# Nanobody contacts on the strands of 5-hydroxyisourate hydrolase

A β-sheet surface rich in alanine and glycine gives a binder little to grip. The site on bacterial 5-hydroxyisourate hydrolase poses this problem: a nanobody must fit against small side chains and exposed backbone while accommodating the charges among them. All structures and binding effects here are model predictions, and experiments might show something different.

Target sequence: MSQTRIHQLKQILLACALAGATTFAAAAPNPLSVHVLDLQSGQPTAGVRVTLEQRAGEGWRALAAGVTNAQGRIAALYPEDKAMAAGDYRIVFETGEHYARLKQDTFFPRIPVEFKVGGSAQHYHVPLLLSPFGYSTYRGN

Starting nanobody: QVQLQESGGGLVQAGGSLRLSCAASGSSVSRYYTTWYRQAPGKQREWVATMSTSGSTDYASSVEGRFTLSRDNAKNTVYLQMNSLKPEDTAVYYCNLFNVRADYWGQGTQVTVSS

Structure prediction before any mutation:
């Protein structure tokens, strides 16, 4: 068996492996996610209803809604299969009803978080560290 | 106009099963986040499970592995299958359909789990 035939076999095996490799393209990550955590304990806050709005003139147009999961997250808040357009957006966390369900007073009837999106495809993550009388938010990872 | 009917509650012994239904008319359930909440007497209303518009499901840790959401688009209904029921699952269960234009609630269905 010559080295040339061995090399050809290696190339065939490599070509077959490459030709047989099915790369399942991962679905493109949704451009917008949120995360709600209890400010004091760091534990996730599940079941919070959240609305995404886009600025329309002097007002806001609702685009999407979601509910935080057991990890306090909505991984895909932007409408599916759509690129996120540049513009001004607002995420409204329905935290007042959340605390009302817990029979707790809160200073905030709801918490709007306004942010802007540039023209390139990017992922935006908006965490909310939440308590009844205070919160913190920022652009996360 | 969307109308929402919950059903499937009742009395069951611990370890038993029930299937709750959240049936909608006037719009497809797949256009909404469908969330089950529950409230036991003297307790706060708590989140139980949510199905997204794409059909992804998520569960509170207290019910994960025992409760399963499913959707039948032909019957325009979301189901909550509740297995291995415990006395602490006793509550009124509420179905909520929620999206950018709508926030619909059912009247609730009672689930009672006897020891």
């Amino acid at each position: 068996m010559s080295q040339t035939r061995i090399h050809q076999l290696k190339q065939i095996l490599l070509a077959c492996a490459l030709a047989g490799a099915t790369t399942f393209a991962a679905a493109a990550p949704n451009p917008l996610s949120v995360h709600v955590l209890d400010l004091q304990s760091g534990q996730p806050t599940a079941g919070v209803r959240v609305t995404l709005e886009q600025r329309a003139g002097e007002g806001w147009r609702a685009l999407a809604a979601g509910v935080t999961n057991a990890q306090g997250r909505i991984a895909a808040l932007y409408p599916e299969d759509k690129a996120m357009a540049a513009g001004d957006y607002r995420i409204v966390f329905e935290t007042g009803e959340h605390y009302a369900r817990l029979k707790q007073d809160t200073f905030f009837p709801r918490i709007p978080v306004e942010f802007k999106v540039g023209g390139s495809a990017q992922h935006y993550h908006v965490p909310l560290l939440l308590s009844p009388f205070g919160y913190s938010t920022y652009r996360g990872n | 106009q969307v109308q929402l009917q919950e059903s499937g509650g009742g009395l069951v012994q611990a370890g038993g099963s029930l299937r709750l239904s959240c049936a909608a008319s006037g719009s497809s359930v797949s256009r909404y986040y469908t969330t089950w909440y529950r409230q036991a007497p003297g307790k706060q209303r708590e989140w139980v499970a949510t199905m997204s518009t794409s059909g992804s499901t998520d569960y509170a840790s207290s019910v994960e592995g025992r409760f399963t959401l499913s959707r039948d688009n032909a019957k325009n209904t979301v189901y909550l299958q509740m297995n291995s029921l415990k006395p602490e699952d006793t509550a009124v269960y509420y179905c909520n359909l929620f999206n950018v234009r709508a926030d619909y609630w059912g009247q609730g269905t009672q689930v009672t789990v006897s020891s």

Residues are numbered sequentially along each chain, without an antibody numbering scheme. Every change is in the nanobody, and each mutant is compared with the reference, the best design up to that point.

## CDR contacts along the strands

The first mutant changes Y to D at position 59 in CDR2 and D to E at position 103 in CDR3. Y59 only grazes the target's A70, whereas D103 forms a salt bridge with the target's R49. Predicted binding is reduced, and no reliable pose emerges. Glutamate keeps the charge but adds length, which may misalign the salt bridge, although position 59 could also contribute.

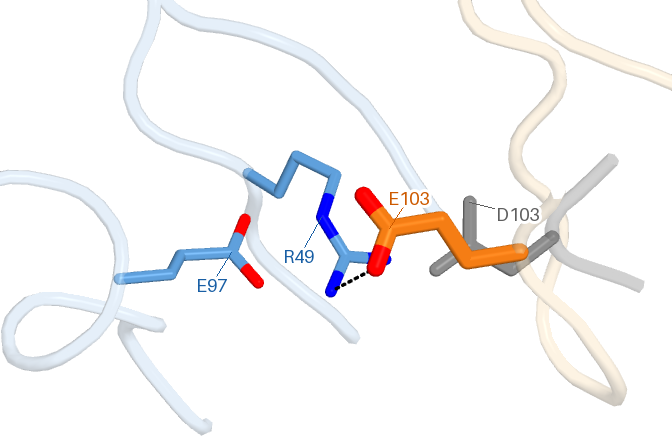
D to E at position 103 near target R49 and E97, with the old side chain in gray, the new one in orange and target residues in blue. Dashes in these pictures mark polar contacts in a single prediction; some don't hold up in repeat predictions, and the text doesn't count them.

Another mutant pairs Y to S at position 33 in CDR1 with D to Y at position 58 in CDR2. Y33 lies across target A65, G66 and V67, while D58 rests against target N69 and hydrogen-bonds to the backbone of A70. This is expected to be a much weaker binder. Its placement is uncertain, but serine gives up a broad contact surface and tyrosine may crowd the space at 58.

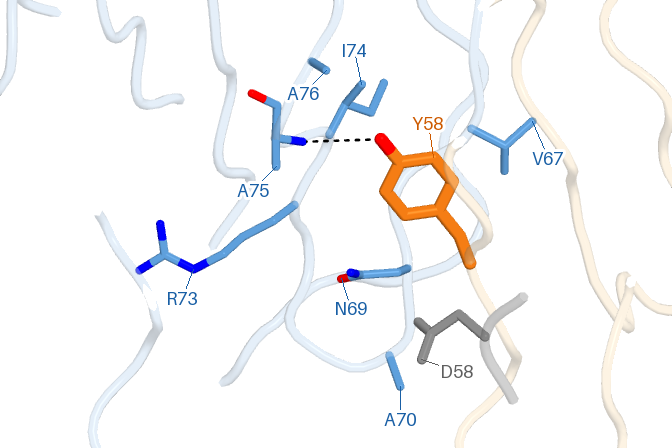
D to Y at position 58, with target V67, N69, A70 and nearby residues.

In CDR3, F to D at position 98 accompanies D to R at position 103. F98 covers target R49 and A65, next to the salt bridge made by D103. The pair is expected to hurt, and the complex cannot be modelled with confidence. Plausibly, aspartate cannot replace the ring's nonpolar surface, and the new arginine repels R49.

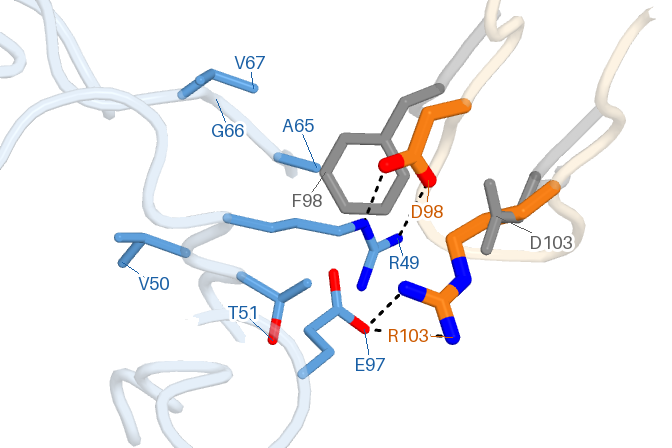
F to D at position 98 and D to R at position 103, with target residues including R49, T51 and A65.

Y to D at position 33 is next combined with D to Y at position 58, replacing the ring over target A65 to V67 and the aspartate beside target N69 and A70. The mutant is predicted to bind more weakly, again without a dependable pose. The loss is smaller than with serine at 33, and the shared tyrosine at 58 could be a liability in both.

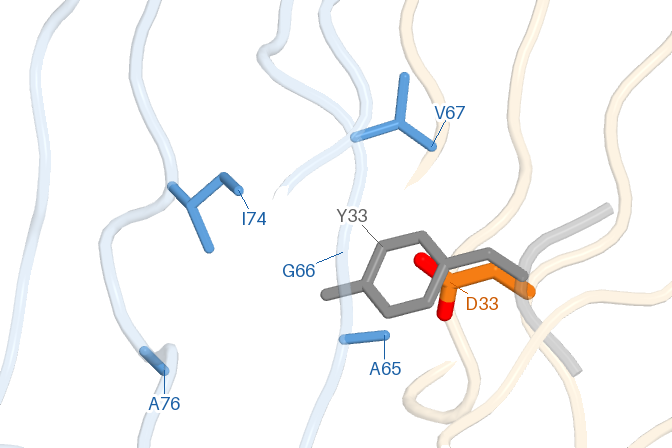
Y to D at position 33, with target A65, G66, V67, I74 and A76.

## Around target R49, V67 and N69

D to S at position 58 and F to G at position 98 shrink the side chains that meet target N69 and A70, and target R49 and A65, respectively. Predicted binding is sharply reduced. No trustworthy pose is available, but glycine removes the whole aromatic contact and may loosen CDR3. The effect of serine cannot be separated from this.

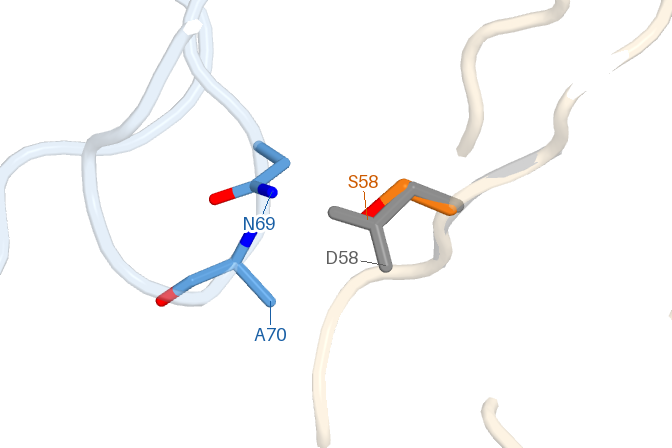
D to S at position 58, overlaid on the reference pose beside target N69 and A70.

T to R at position 50 in CDR2 comes with F to L at position 98. T50 sits against target V67, and F98 against target R49 and A65. The combination is expected to hurt considerably and leaves the binding mode unresolved. A long, charged arginine probably suits a close contact with valine poorly, and leucine lacks phenylalanine's flat face.

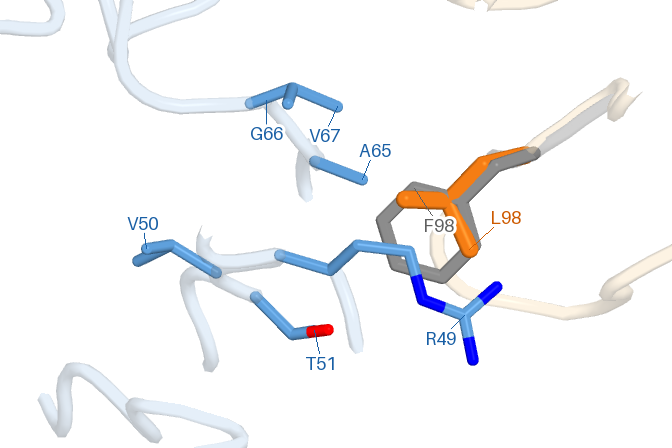
F to L at position 98, overlaid on the reference pose near target R49, A65 and their neighbors.

Two CDR3 asparagines are replaced together, N to W at position 96 and N to G at position 99. They make only marginal contact with target R49 and A65, respectively. The mutant is predicted to bind far more weakly and has no well-defined pose. Such light contacts do not explain the loss, though crowding by tryptophan or extra flexibility from glycine might.

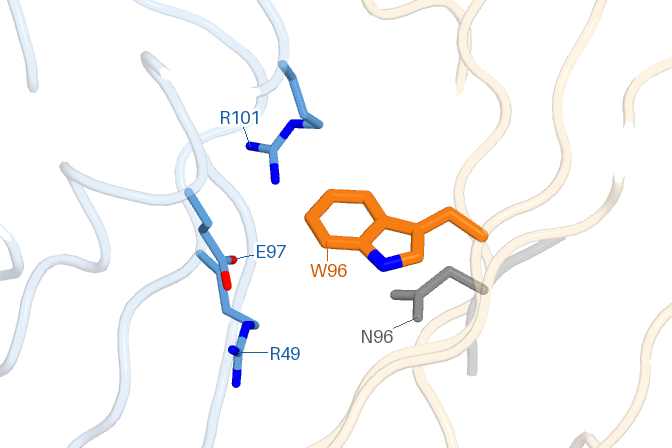
N to W at position 96, with target R49, E97 and R101.

## The alanine patch and the CDR2 edge

Y to E at position 59 is paired with V to A at position 100 in CDR3. Y59 skims target A70, and V100 lies on a patch formed by target A62, A64 and A65. Predicted binding is improved, and this mutant becomes the reference.

E59 remains peripheral, while A100 keeps contact with A62 and A64. Nanobody D58 now also lies against A70, and framework W47 loses contact with target N69. A small shift in fit may be responsible, but the contacts credit neither change clearly.

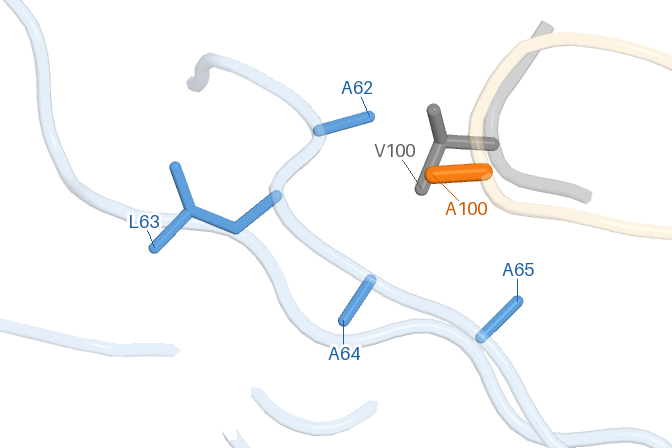
V to A at position 100, with target A62, L63, A64 and A65.

On this reference, D to E at position 58 joins N to R at position 96. D58 touches target N69 and A70 and bonds to the A70 backbone, while N96 just reaches target R49. A much weaker binder is expected, with no convincing placement. The longer acid may overshoot its partner, and arginine would put positive charge near R49.

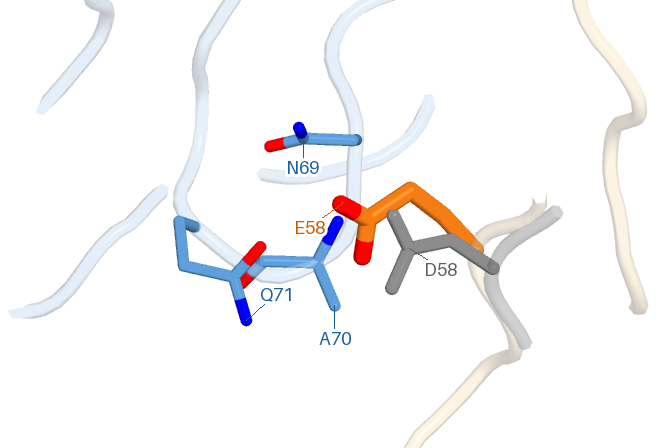
D to E at position 58, overlaid on the reference pose beside target N69, A70 and Q71.

The next changes are F to L at position 98, which contacts target R49 and A65, and A to R at position 100, which contacts target A62 and A64. Together they are expected to hurt. L98 retains the ring's partners, and R100 adds contact with target L63 and a hydrogen bond to the A62 backbone. These additions may not repay the cost of placing a charge on a nonpolar patch or losing the aromatic ring.

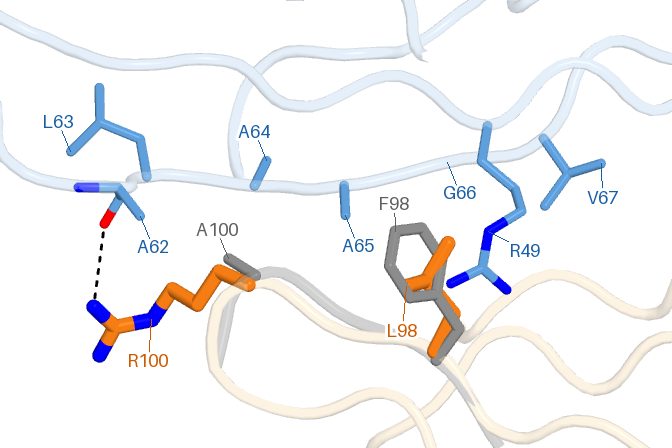
A to R at position 100 and F to L at position 98, with target R49 and A62 through V67.

Y to N at position 33 is combined with A to V at position 100, which restores the starting valine. In the reference, Y33 covers target G66 and V67, and A100 meets target A62 and A64. The mutant is predicted to bind more tightly, so both changes are carried forward.

N33 hydrogen-bonds to the backbone of target A65, and V100 touches L63 as well as A62 and A64. Nanobody W47 regains target N69, while D58 loses its contacts with A70. A neutral amide may suit exposed backbone, although valine's added surface could share the credit.

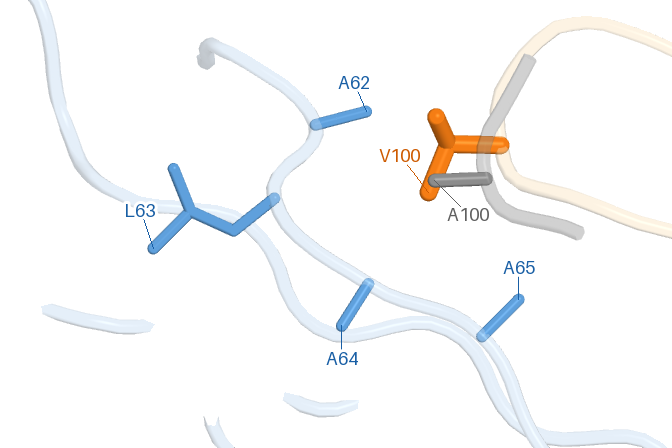
A to V at position 100, with target A62, L63, A64 and A65.

## CDR3 and its polar surroundings

F to M at position 98 and N to H at position 99 replace the ring against target R49 and A65 and the asparagine that brushes A65. Predicted binding is greatly reduced. Both new residues keep the same partners, so the contacts offer no explanation. Flexible methionine may cover this surface less well than a rigid ring, or histidine may disturb the loop.

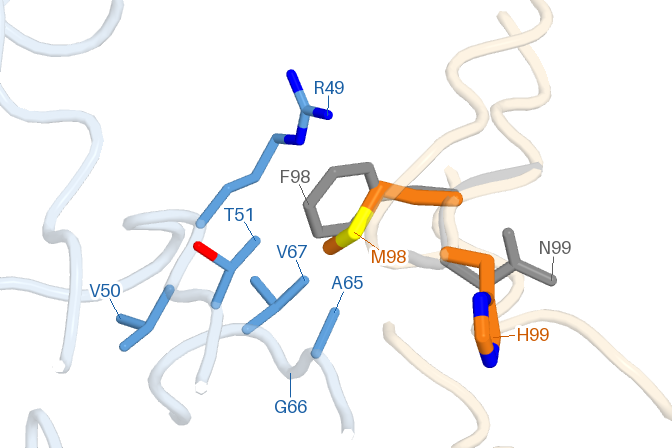
F to M at position 98 and N to H at position 99, with target residues including R49, T51 and A65.

N to D at position 33 and D to E at position 103 alter the hydrogen bond to target A65 and the salt bridge to target R49. This mutant is expected to be a far weaker binder, and its pose is uncertain. Aspartate cannot donate a hydrogen bond as asparagine can, which would matter if the partner is a backbone carbonyl. Glutamate may again be too long.

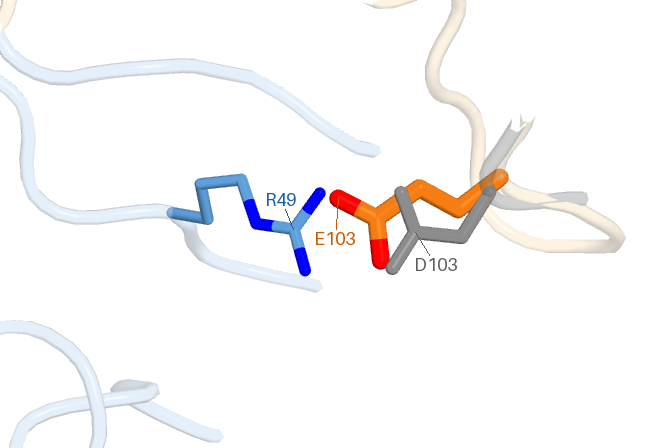
D to E at position 103, overlaid on the reference pose beside target R49.

D to S at position 58 is now paired with N to V at position 99. D58 touches and hydrogen-bonds to target N69, while N99 sits at the fringe of target A65. The pair is expected to help, and the mutant becomes the reference.

S58 stays against N69 without the hydrogen bond, and V99 remains marginal. Nanobody W47 trades target A70 for V67, F98 and V100 both reach target T51, and V100 leaves A64. This suggests a modest reseating that cannot be assigned to either change. It also points to glycine at 98 as the likelier problem in the earlier mutant containing S58.

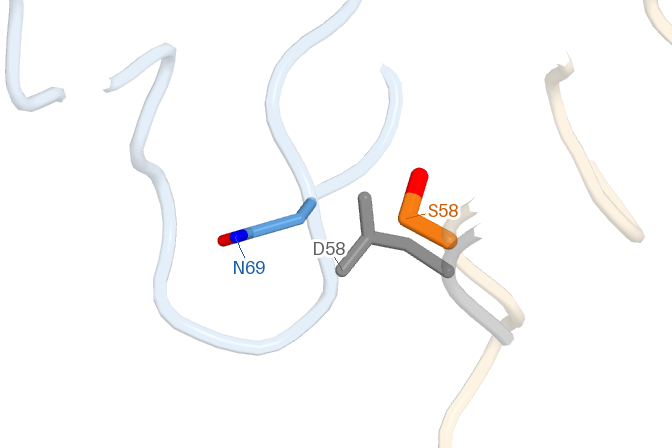
D to S at position 58, beside target N69.

S to R at position 58 accompanies R to F at position 101 in CDR3. S58 contacts target N69. The nanobody's R101 forms a salt bridge with target E53 and a hydrogen bond to the backbone of target W60, despite the nearby positive charge of target R90. Predicted binding is markedly reduced, and no credible pose results. Phenylalanine can make neither polar interaction, and arginine may be too large at 58.

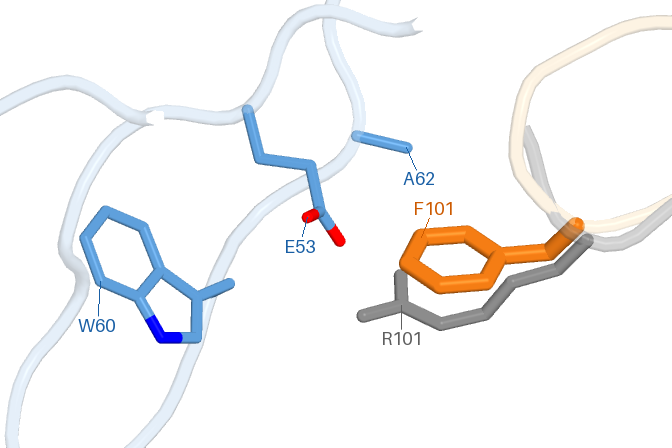
R to F at position 101, overlaid on the reference pose near target E53, W60 and A62.

## What the target asks of a binder

The best design carries Y to N at position 33, D to S at position 58, Y to E at position 59 and N to V at position 99. It has a confidently modelled interface and is predicted to bind much more tightly than the starting nanobody.

Final nanobody: QVQLQESGGGLVQAGGSLRLSCAASGSSVSRYNTTWYRQAPGKQREWVATMSTSGSTSEASSVEGRFTLSRDNAKNTVYLQMNSLKPEDTAVYYCNLFVVRADYWGQGTQVTVSS

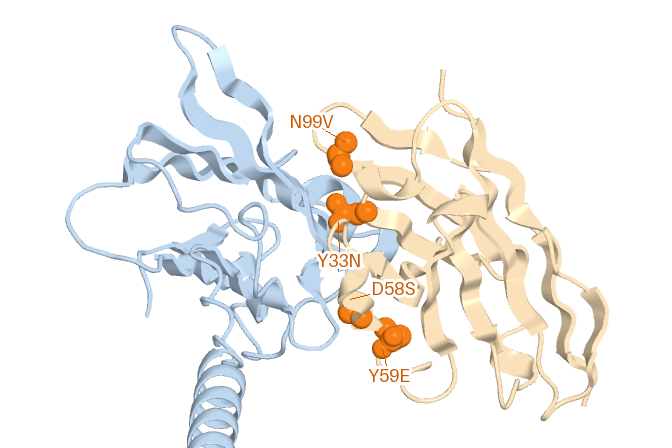
The final complex, with the target in pale blue, the nanobody in pale orange and side chains that differ from the start as orange spheres.

Because every mutant carries two changes, preferences at single positions are inferences. The predictions favor a CDR3 with aromatic F98 against target R49, T51 and A65, and a small nonpolar residue at 100 near target A62. Polar residues complete this core: nanobody D103 and N96 engage target R49, and nanobody R101 pairs with target E53.

Elsewhere, they favor a neutral amide at 33 for the target's A65 backbone and a short side chain at 58 beside target N69. Nanobody W47 and T50 cover target V67, and framework Q44 meets target R101 and K103. Glutamate at 59 and valine at 99 are accommodated with little direct contact.

The changes to avoid, on these predictions, are replacing F98, lengthening or reversing the acid at 103, and removing the arginine at 101. Aspartate or serine at 33, and long or bulky side chains at 50, 58, 96 or 100, likewise appear only in mutants expected to bind more weakly.